The binder covers a surface where strand residues meet an exposed loop on a pentapeptide repeat-containing protein from unclassified Oceanospirillaceae. This patch mixes charged side chains, hydrophobic ones and accessible backbone, and the 82-residue minibinder faces it mainly with its first two helices. All structures here are computed, so every effect on binding is a prediction rather than a measurement.

Target sequence: MPFQFTETAYYAEHFKQVTLPGAEFLDISFEDCQFENCDFSESTFINCHFLECDFTNSNLSLVSLPSCRLNEVLFKQCKLLGIDWSKIHWPSIALDSQVVFDQSVLNDSSFFALQLQGLKIIDCRARDVDFREGDFNQGSFSHSDLTGSLFGKTNLSGVDFSEAVNYQIDIENNRINGAKFSRFEAVRLLEGLDIELVD

Starting binder: NEEDEEVLEEVVQILSQYSRYAKRYPKEERRARIEEFKDEFAEFVRENMPGIEISEIMQLVTDFVEGRIDVEEFIDKLLSLR

The two are predicted to dock like this:
Amino acid sequence: MPFQFTETAYYAEHFKQVTLPGAEFLDISFEDCQFENCDFSESTFINCHFLECDFTNSNLSLVSLPSCRLNEVLFKQCKLLGIDWSKIHWPSIALDSQVVFDQSVLNDSSFFALQLQGLKIIDCRARDVDFREGDFNQGSFSHSDLTGSLFGKTNLSGVDFSEAVNYQIDIENNRINGAKFSRFEAVRLLEGLDIELVD
Amino acid sequence: NEEDEEVLEEVVQILSQYSRYAKRYPKEERRARIEEFKDEFAEFVRENMPGIEISEIMQLVTDFVEGRIDVEEFIDKLLSLR
């Protein structure tokens, strides 16, 4: 009998090597739980709540999260391809980052029009991600590969782009006051201007 | 009245978030953010529960933040102001 969640609430549990791709999970709450080496790819979580949960070395690519809530969740070394994060019920007020991505892959995901102050995407591969019209002020994209990711009408005030690479940010169409950029890579901010950079 | 229940559920969630935040950080590290939170939260309540004066909401938020009342007391007092 393959593993299955039989309770409606879990507290301080450690789920290791749970393999449930393409599954459907309804009305389950997880608090202070750890998910290690799990595969939930292509699954649908409906009206589930993750509070203070850690996902480590897990695959959640192409998951659907309708009516879910994530509060103070960490994804470390996870595959998170093609996720629409706008389907989550994010809190109207956040005192701390509600989600942190560390050493993870976020390619083809969307944070379109989300207000996620303090969002942390650290040392991640975040290629072709839609950040347009979002508010991520005081967050961090440090050490991340942002190839092909879209920024437009985005509040990036105070965001840490140290050691981030391959970003393309139109400085006339995005708010970047107080943001940090690595000196060498920062020349990318000039690419949208009608100038010629020479050696 | 389901609109009130949805708002109160979110109020409870925000209060719970503050409680976790206050346990995580020393007072001196959270002082400035807490003042912003009080303003943000009071405005959220005012916008979603019209008919309550902002000064009364701010007093409740301040009492909660300073630990004088808990979540249940906050909700009871908030409803009594309607």

## Round 1: position 33

Problem: Is R to I at position 33 predicted to let the binder engage the target more strongly?

Solution: No, less strongly. From helix 2, R33 hydrogen bonds to the backbone of target A94 and rests against target L95. Isoleucine only grazes L95, and binder Y25 stops packing against target D96. The position probably needs arginine's reach and hydrogen-bonding tip. R33 stays.

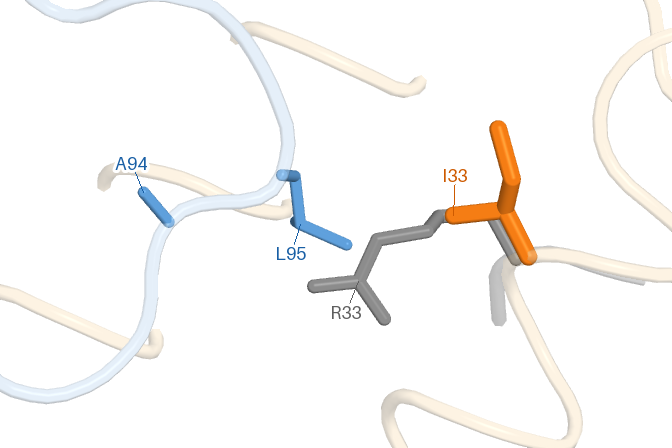
R to I at position 33 beside target A94 and L95, with the old side chain gray, the new one orange and target residues blue. Only one of the repeated predictions is pictured each time, with dashes for its possible hydrogen bonds; the text follows the consensus of the predictions, so the two can differ.

## Round 2: positions 41 and 44

Problem: If you try F to L at position 41 with F to W at position 44, what do you anticipate for binding?

Solution: A predicted improvement. In helix 2, L41 keeps phenylalanine's contact with target I93. F44 touches target S92 and I93, whereas W44 here touches only S92, against which binder E10 now also packs. The pair may fit this loop more snugly, though neither substitution can be credited alone. Both carry forward.

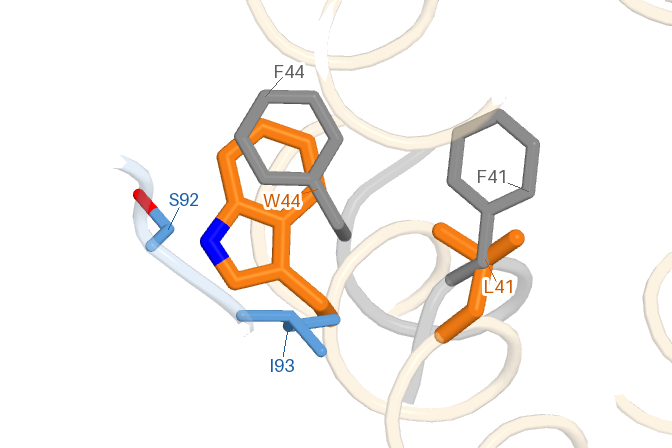
F to L at position 41 and F to W at position 44, with target S92 and I93.

## Round 3: position 44

Problem: Does W to E at position 44 bring stronger predicted binding than the best design so far?

Solution: No, it weakens greatly. W44 lies against target S92, while the glutamate variant has no reliable docked position. Phenylalanine and tryptophan both offer a broad ring, which a small charged group presumably cannot replace. W44 stays.

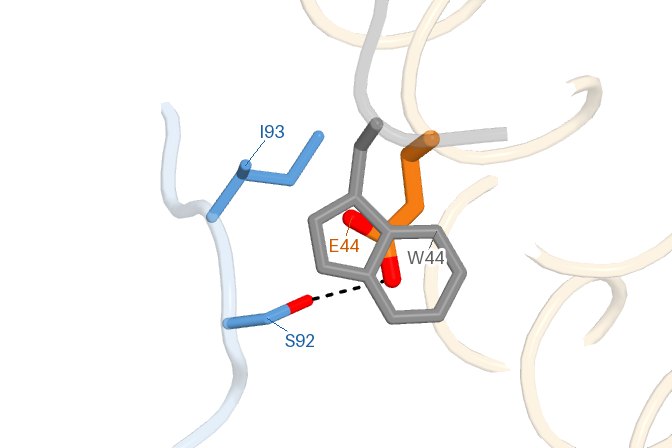
W to E at position 44, with target S92 and I93.

## Round 4: position 20

Problem: Will R to I at position 20 let the modelled binder engage more strongly?

Solution: No, far less strongly. R20, in helix 1, touches target L51 and forms a salt bridge with target E72. Isoleucine touches L51, E52 and E72 but cannot pair with a charge, and binder E10 loses its packing on target S92. Covering acidic groups with hydrocarbon is probably costly. R20 stays.

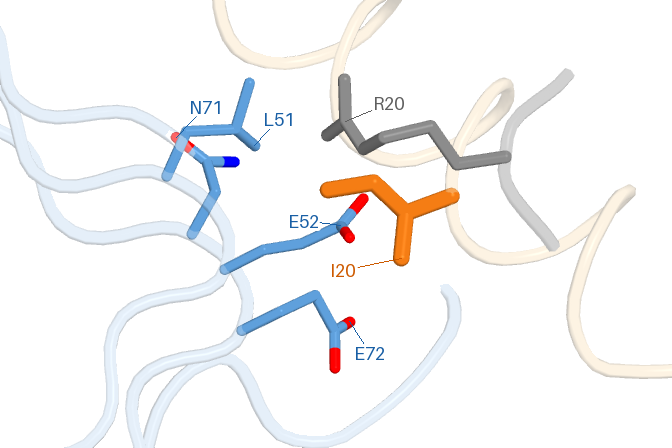
R to I at position 20, with target L51, E52 and E72.

## Round 5: position 13

Problem: What would you expect for binding from Q to Y at position 13?

Solution: An improvement, by prediction. Q13, in helix 1, makes no lasting target contact. Tyrosine settles against target R69, N71, H89, W90 and P91, hydrogen bonding to N71 and the H89 backbone. A ring with a hydroxyl seems well suited to this partly polar patch. Y13 carries forward.

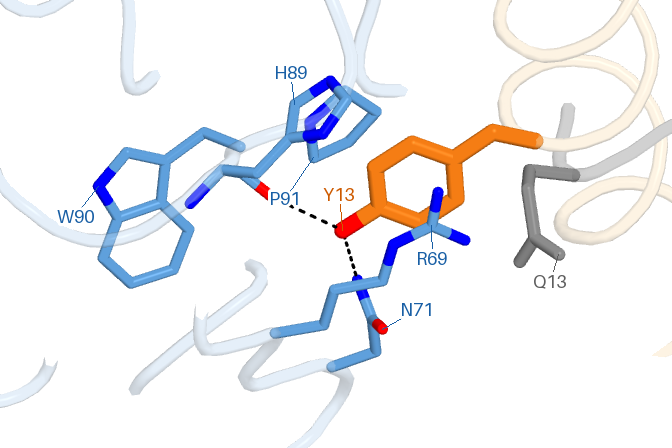
Q to Y at position 13, with target R69, N71, H89, W90 and P91.

## Round 6: positions 10 and 33

Problem: Do E to I at position 10 and R to K at position 33 bring stronger computed binding?

Solution: No, it falls sharply, and the binder cannot be placed with confidence. Before the change, E10 in helix 1 hydrogen bonds to target H89 and S92, and R33 to the backbone of target A94 and L95. Isoleucine's side chain cannot hydrogen bond, and lysine lacks arginine's forked tip. Either could be responsible, and neither is kept.

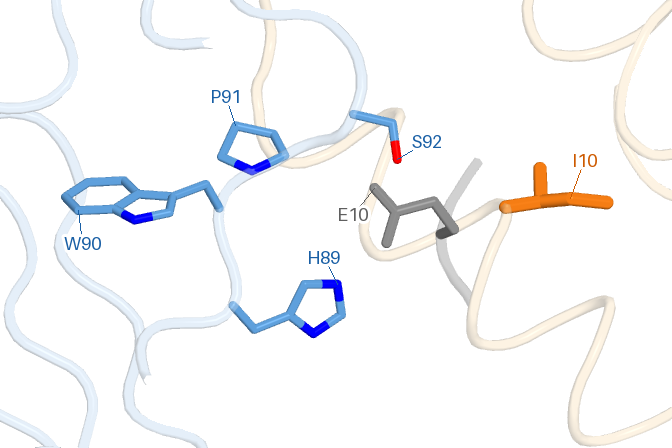
E to I at position 10, laid onto the earlier design's pose, with target H89 and S92.

## Round 7: position 24

Problem: Is R to Y at position 24 expected to make the binder engage more strongly?

Solution: No, much less strongly. R24, in helix 1, forms salt bridges with target E72 and D96, whereas tyrosine finds no stable partner. Binder R20 gains a bridge to target E52, apparently too little to compensate. This acidic region seems to need positive charge. R24 stays.

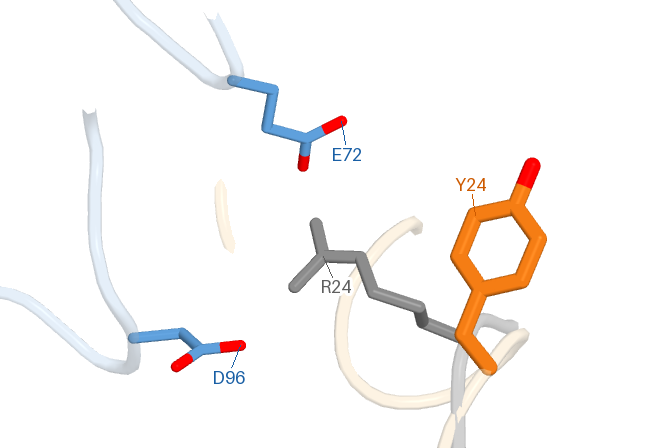
R to Y at position 24, with target E72 and D96.

## Round 8: positions 17 and 18

Problem: If you try Q to I at position 17 with Y to P at position 18, how should binding fare?

Solution: A large predicted decline. Q17 hydrogen bonds to target Q98 and the backbone of I93 and L95, while Y18 rests on L95. Afterward the binder shifts: I17 meets target N71 and P91, and P18 meets L51 and E52. Lost hydrogen bonds and a proline distorting helix 1 are both plausible causes. Neither substitution is kept.

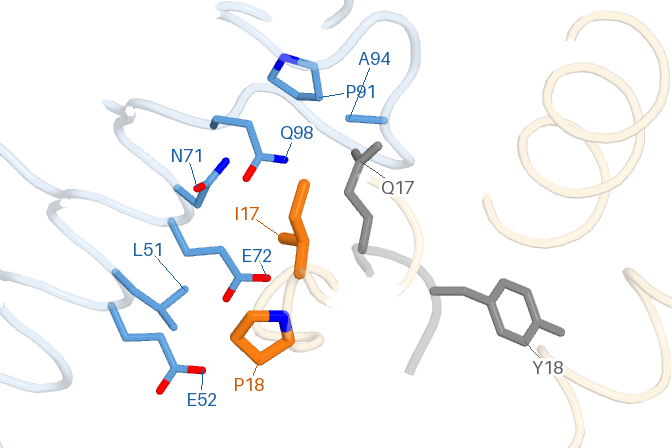
Q to I at position 17 and Y to P at position 18, with target L51, E52, N71, P91, A94 and Q98.

## Round 9: position 54

Problem: Does I to V at position 54 yield stronger predicted binding than the best design so far?

Solution: No, the two are about level. Neither side chain holds a target contact from this helix 3 position, so removing a methylene group probably matters little. I54 stays.

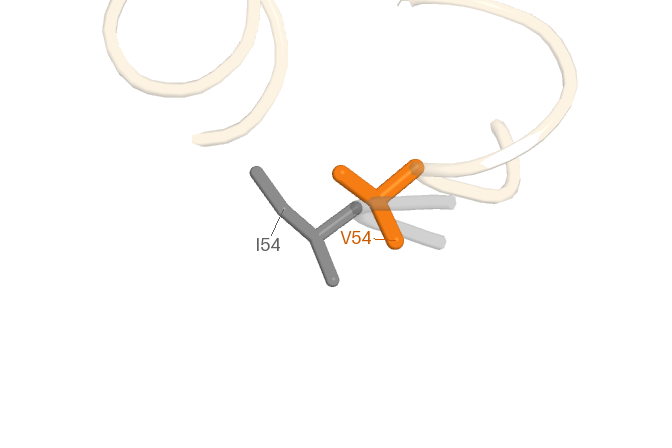
I to V at position 54, with no target residue near enough to draw.

## Round 10: positions 14 and 33

Problem: Will I to P at position 14 and R to D at position 33 strengthen the modelled engagement?

Solution: No, it is far weaker, with no trustworthy placement of the binder. Originally, I14 packs against target I93 and R33 bonds to the target backbone. Proline may disrupt helix 1, and aspartate is short and cannot donate arginine's hydrogen bonds. Their effects cannot be separated, and both are dropped.

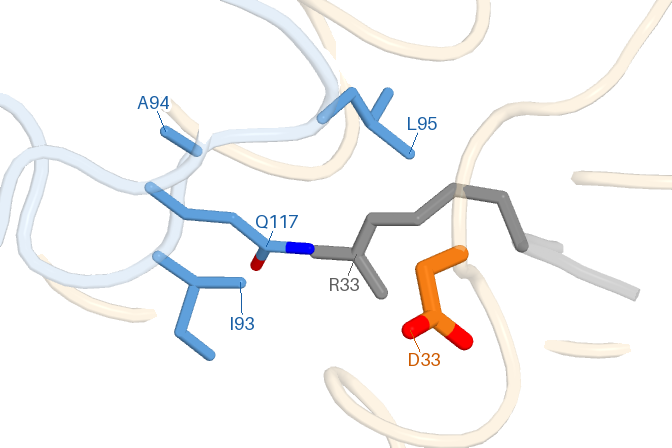
R to D at position 33, laid onto the earlier design's pose, with target A94 and L95.

## Round 11: position 37

Problem: What outcome for binding do you anticipate from F to V at position 37?

Solution: A steep predicted decline. Both side chains touch target I93 and L95 from helix 2. Binder Q17 even gains packing on L95, and binder R24 a salt bridge to target E52, so the contacts do not explain the result. Perhaps the smaller valine leaves a cavity. F37 stays.

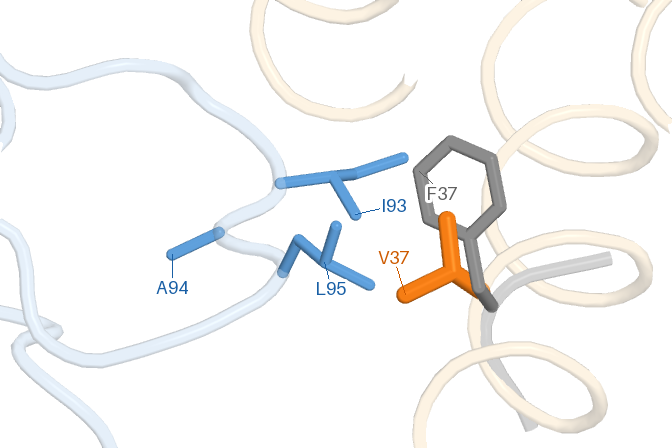
F to V at position 37, with target I93 and L95.

## Round 12: position 13

Problem: Does Y to K at position 13 bring about stronger computed binding?

Solution: No, it weakens considerably. Tyrosine's packing and hydrogen bonds disappear, and lysine puts a positive charge near target R69, which likely repels it. Binder E10 also loses its hydrogen bond to target H89. Y13 stays.

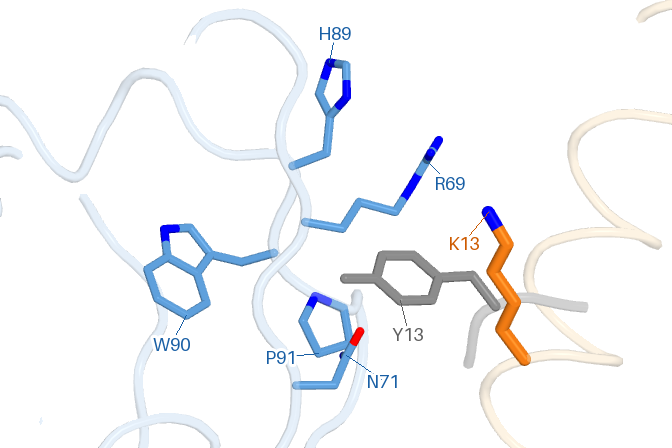
Y to K at position 13, with target R69, N71 and H89.

## Round 13: positions 13 and 41

Problem: Are Y to V at position 13 and L to E at position 41 predicted to strengthen engagement?

Solution: No, it is much weaker, and no dependable complex emerges. Valine probably cannot span tyrosine's patch around target N71 and H89, while glutamate puts charge where L41 meets the hydrophobic target I93. Either or both may matter, and neither is kept.

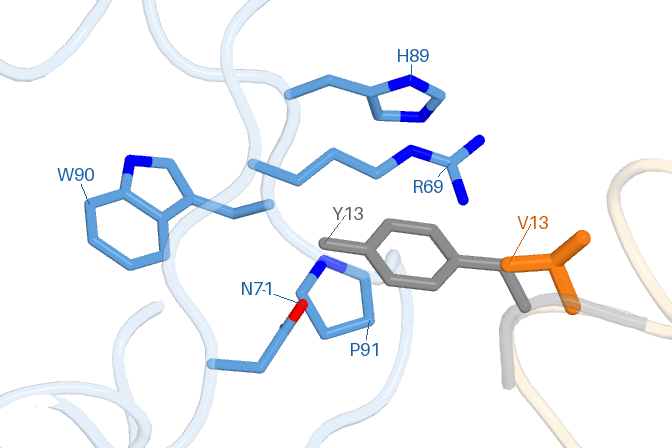
Y to V at position 13, laid onto the earlier design's pose, with target N71, H89 and P91.

## Round 14: position 33

Problem: If you try R to H at position 33, what happens to binding?

Solution: A large decline is predicted. Histidine only brushes target L95, losing arginine's hydrogen bonds to the A94 and L95 backbone. Binder Y13, R20 and Y21 also lose some packing. Although polar, histidine appears too short, echoing isoleucine. R33 stays.

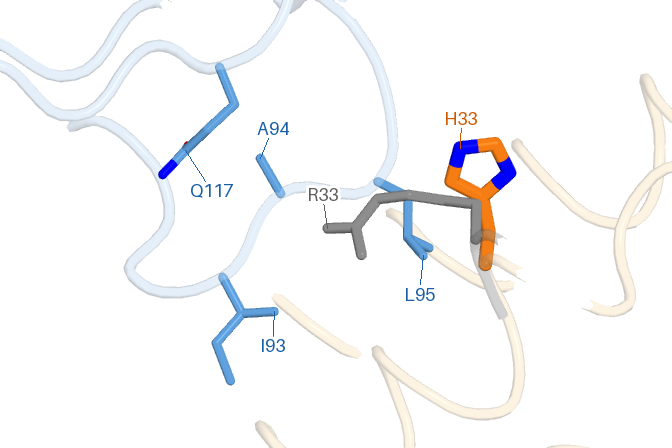
R to H at position 33, with target A94 and L95.

## Round 15: positions 13 and 33

Problem: Do Y to E at position 13 and R to I at position 33 bring stronger predicted binding?

Solution: No, it drops greatly. E13 forms a salt bridge with target R69 and hydrogen bonds to N71, but gives up tyrosine's contacts with H89, W90 and P91. I33 again loses the backbone bonds, and binder R24 and Y25 release target D96. I33 alone is unfavorable in round 1, so glutamate's share is uncertain. Neither is kept.

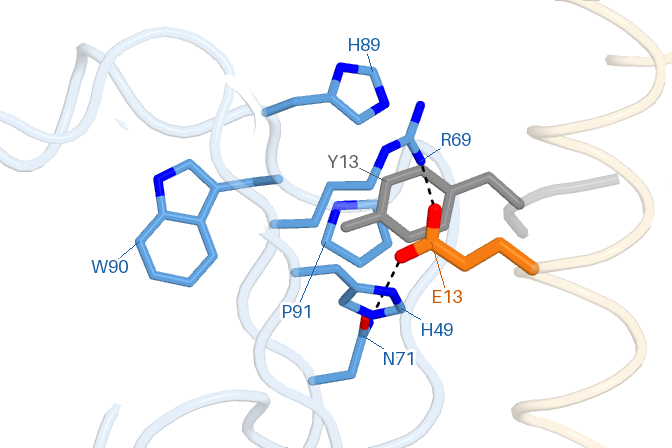
Y to E at position 13, with target R69, N71, H89, W90 and P91.

## What this target wants

The best design overall comes from round 5 and carries Q to Y at position 13, F to L at position 41 and F to W at position 44. Its modelled interface is confident, and it is predicted to bind far better than the starting binder.

Final binder: NEEDEEVLEEVVYILSQYSRYAKRYPKEERRARIEEFKDELAEWVRENMPGIEISEIMQLVTDFVEGRIDVEEFIDKLLSLR

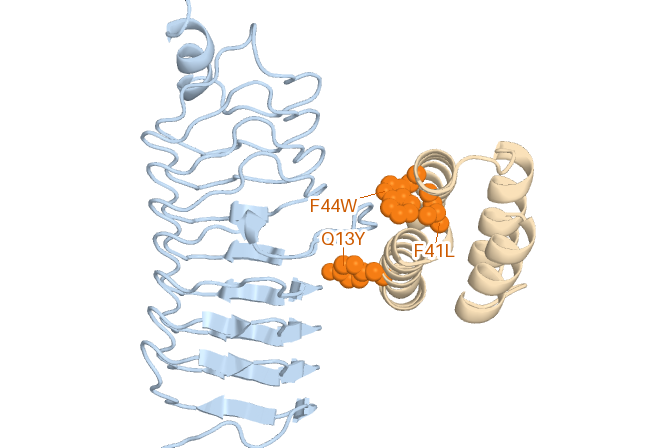
The final complex, with the target pale blue, the binder pale orange and side chains that differ from the start as orange spheres.

The predictions favor tyrosine at binder position 13, covering the target patch of R69, N71 and H89 to P91. They favor arginine at 20 and 24, facing target E72 and D96, and at 33, reaching the A94 and L95 backbone. Around target S92, I93 and L95, they favor substantial hydrophobic side chains: F37, and L41 paired with W44. Binder E10 and Q17 add hydrogen bonds and I14 and Y18 add packing, though none is tested alone.

The predictions argue against positive charge beside target R69, uncharged replacements at binder positions 20 and 24, shorter side chains at 33 and 37, and glutamate at 44. More tentatively, they also disfavor glutamate at 41 and proline within helix 1.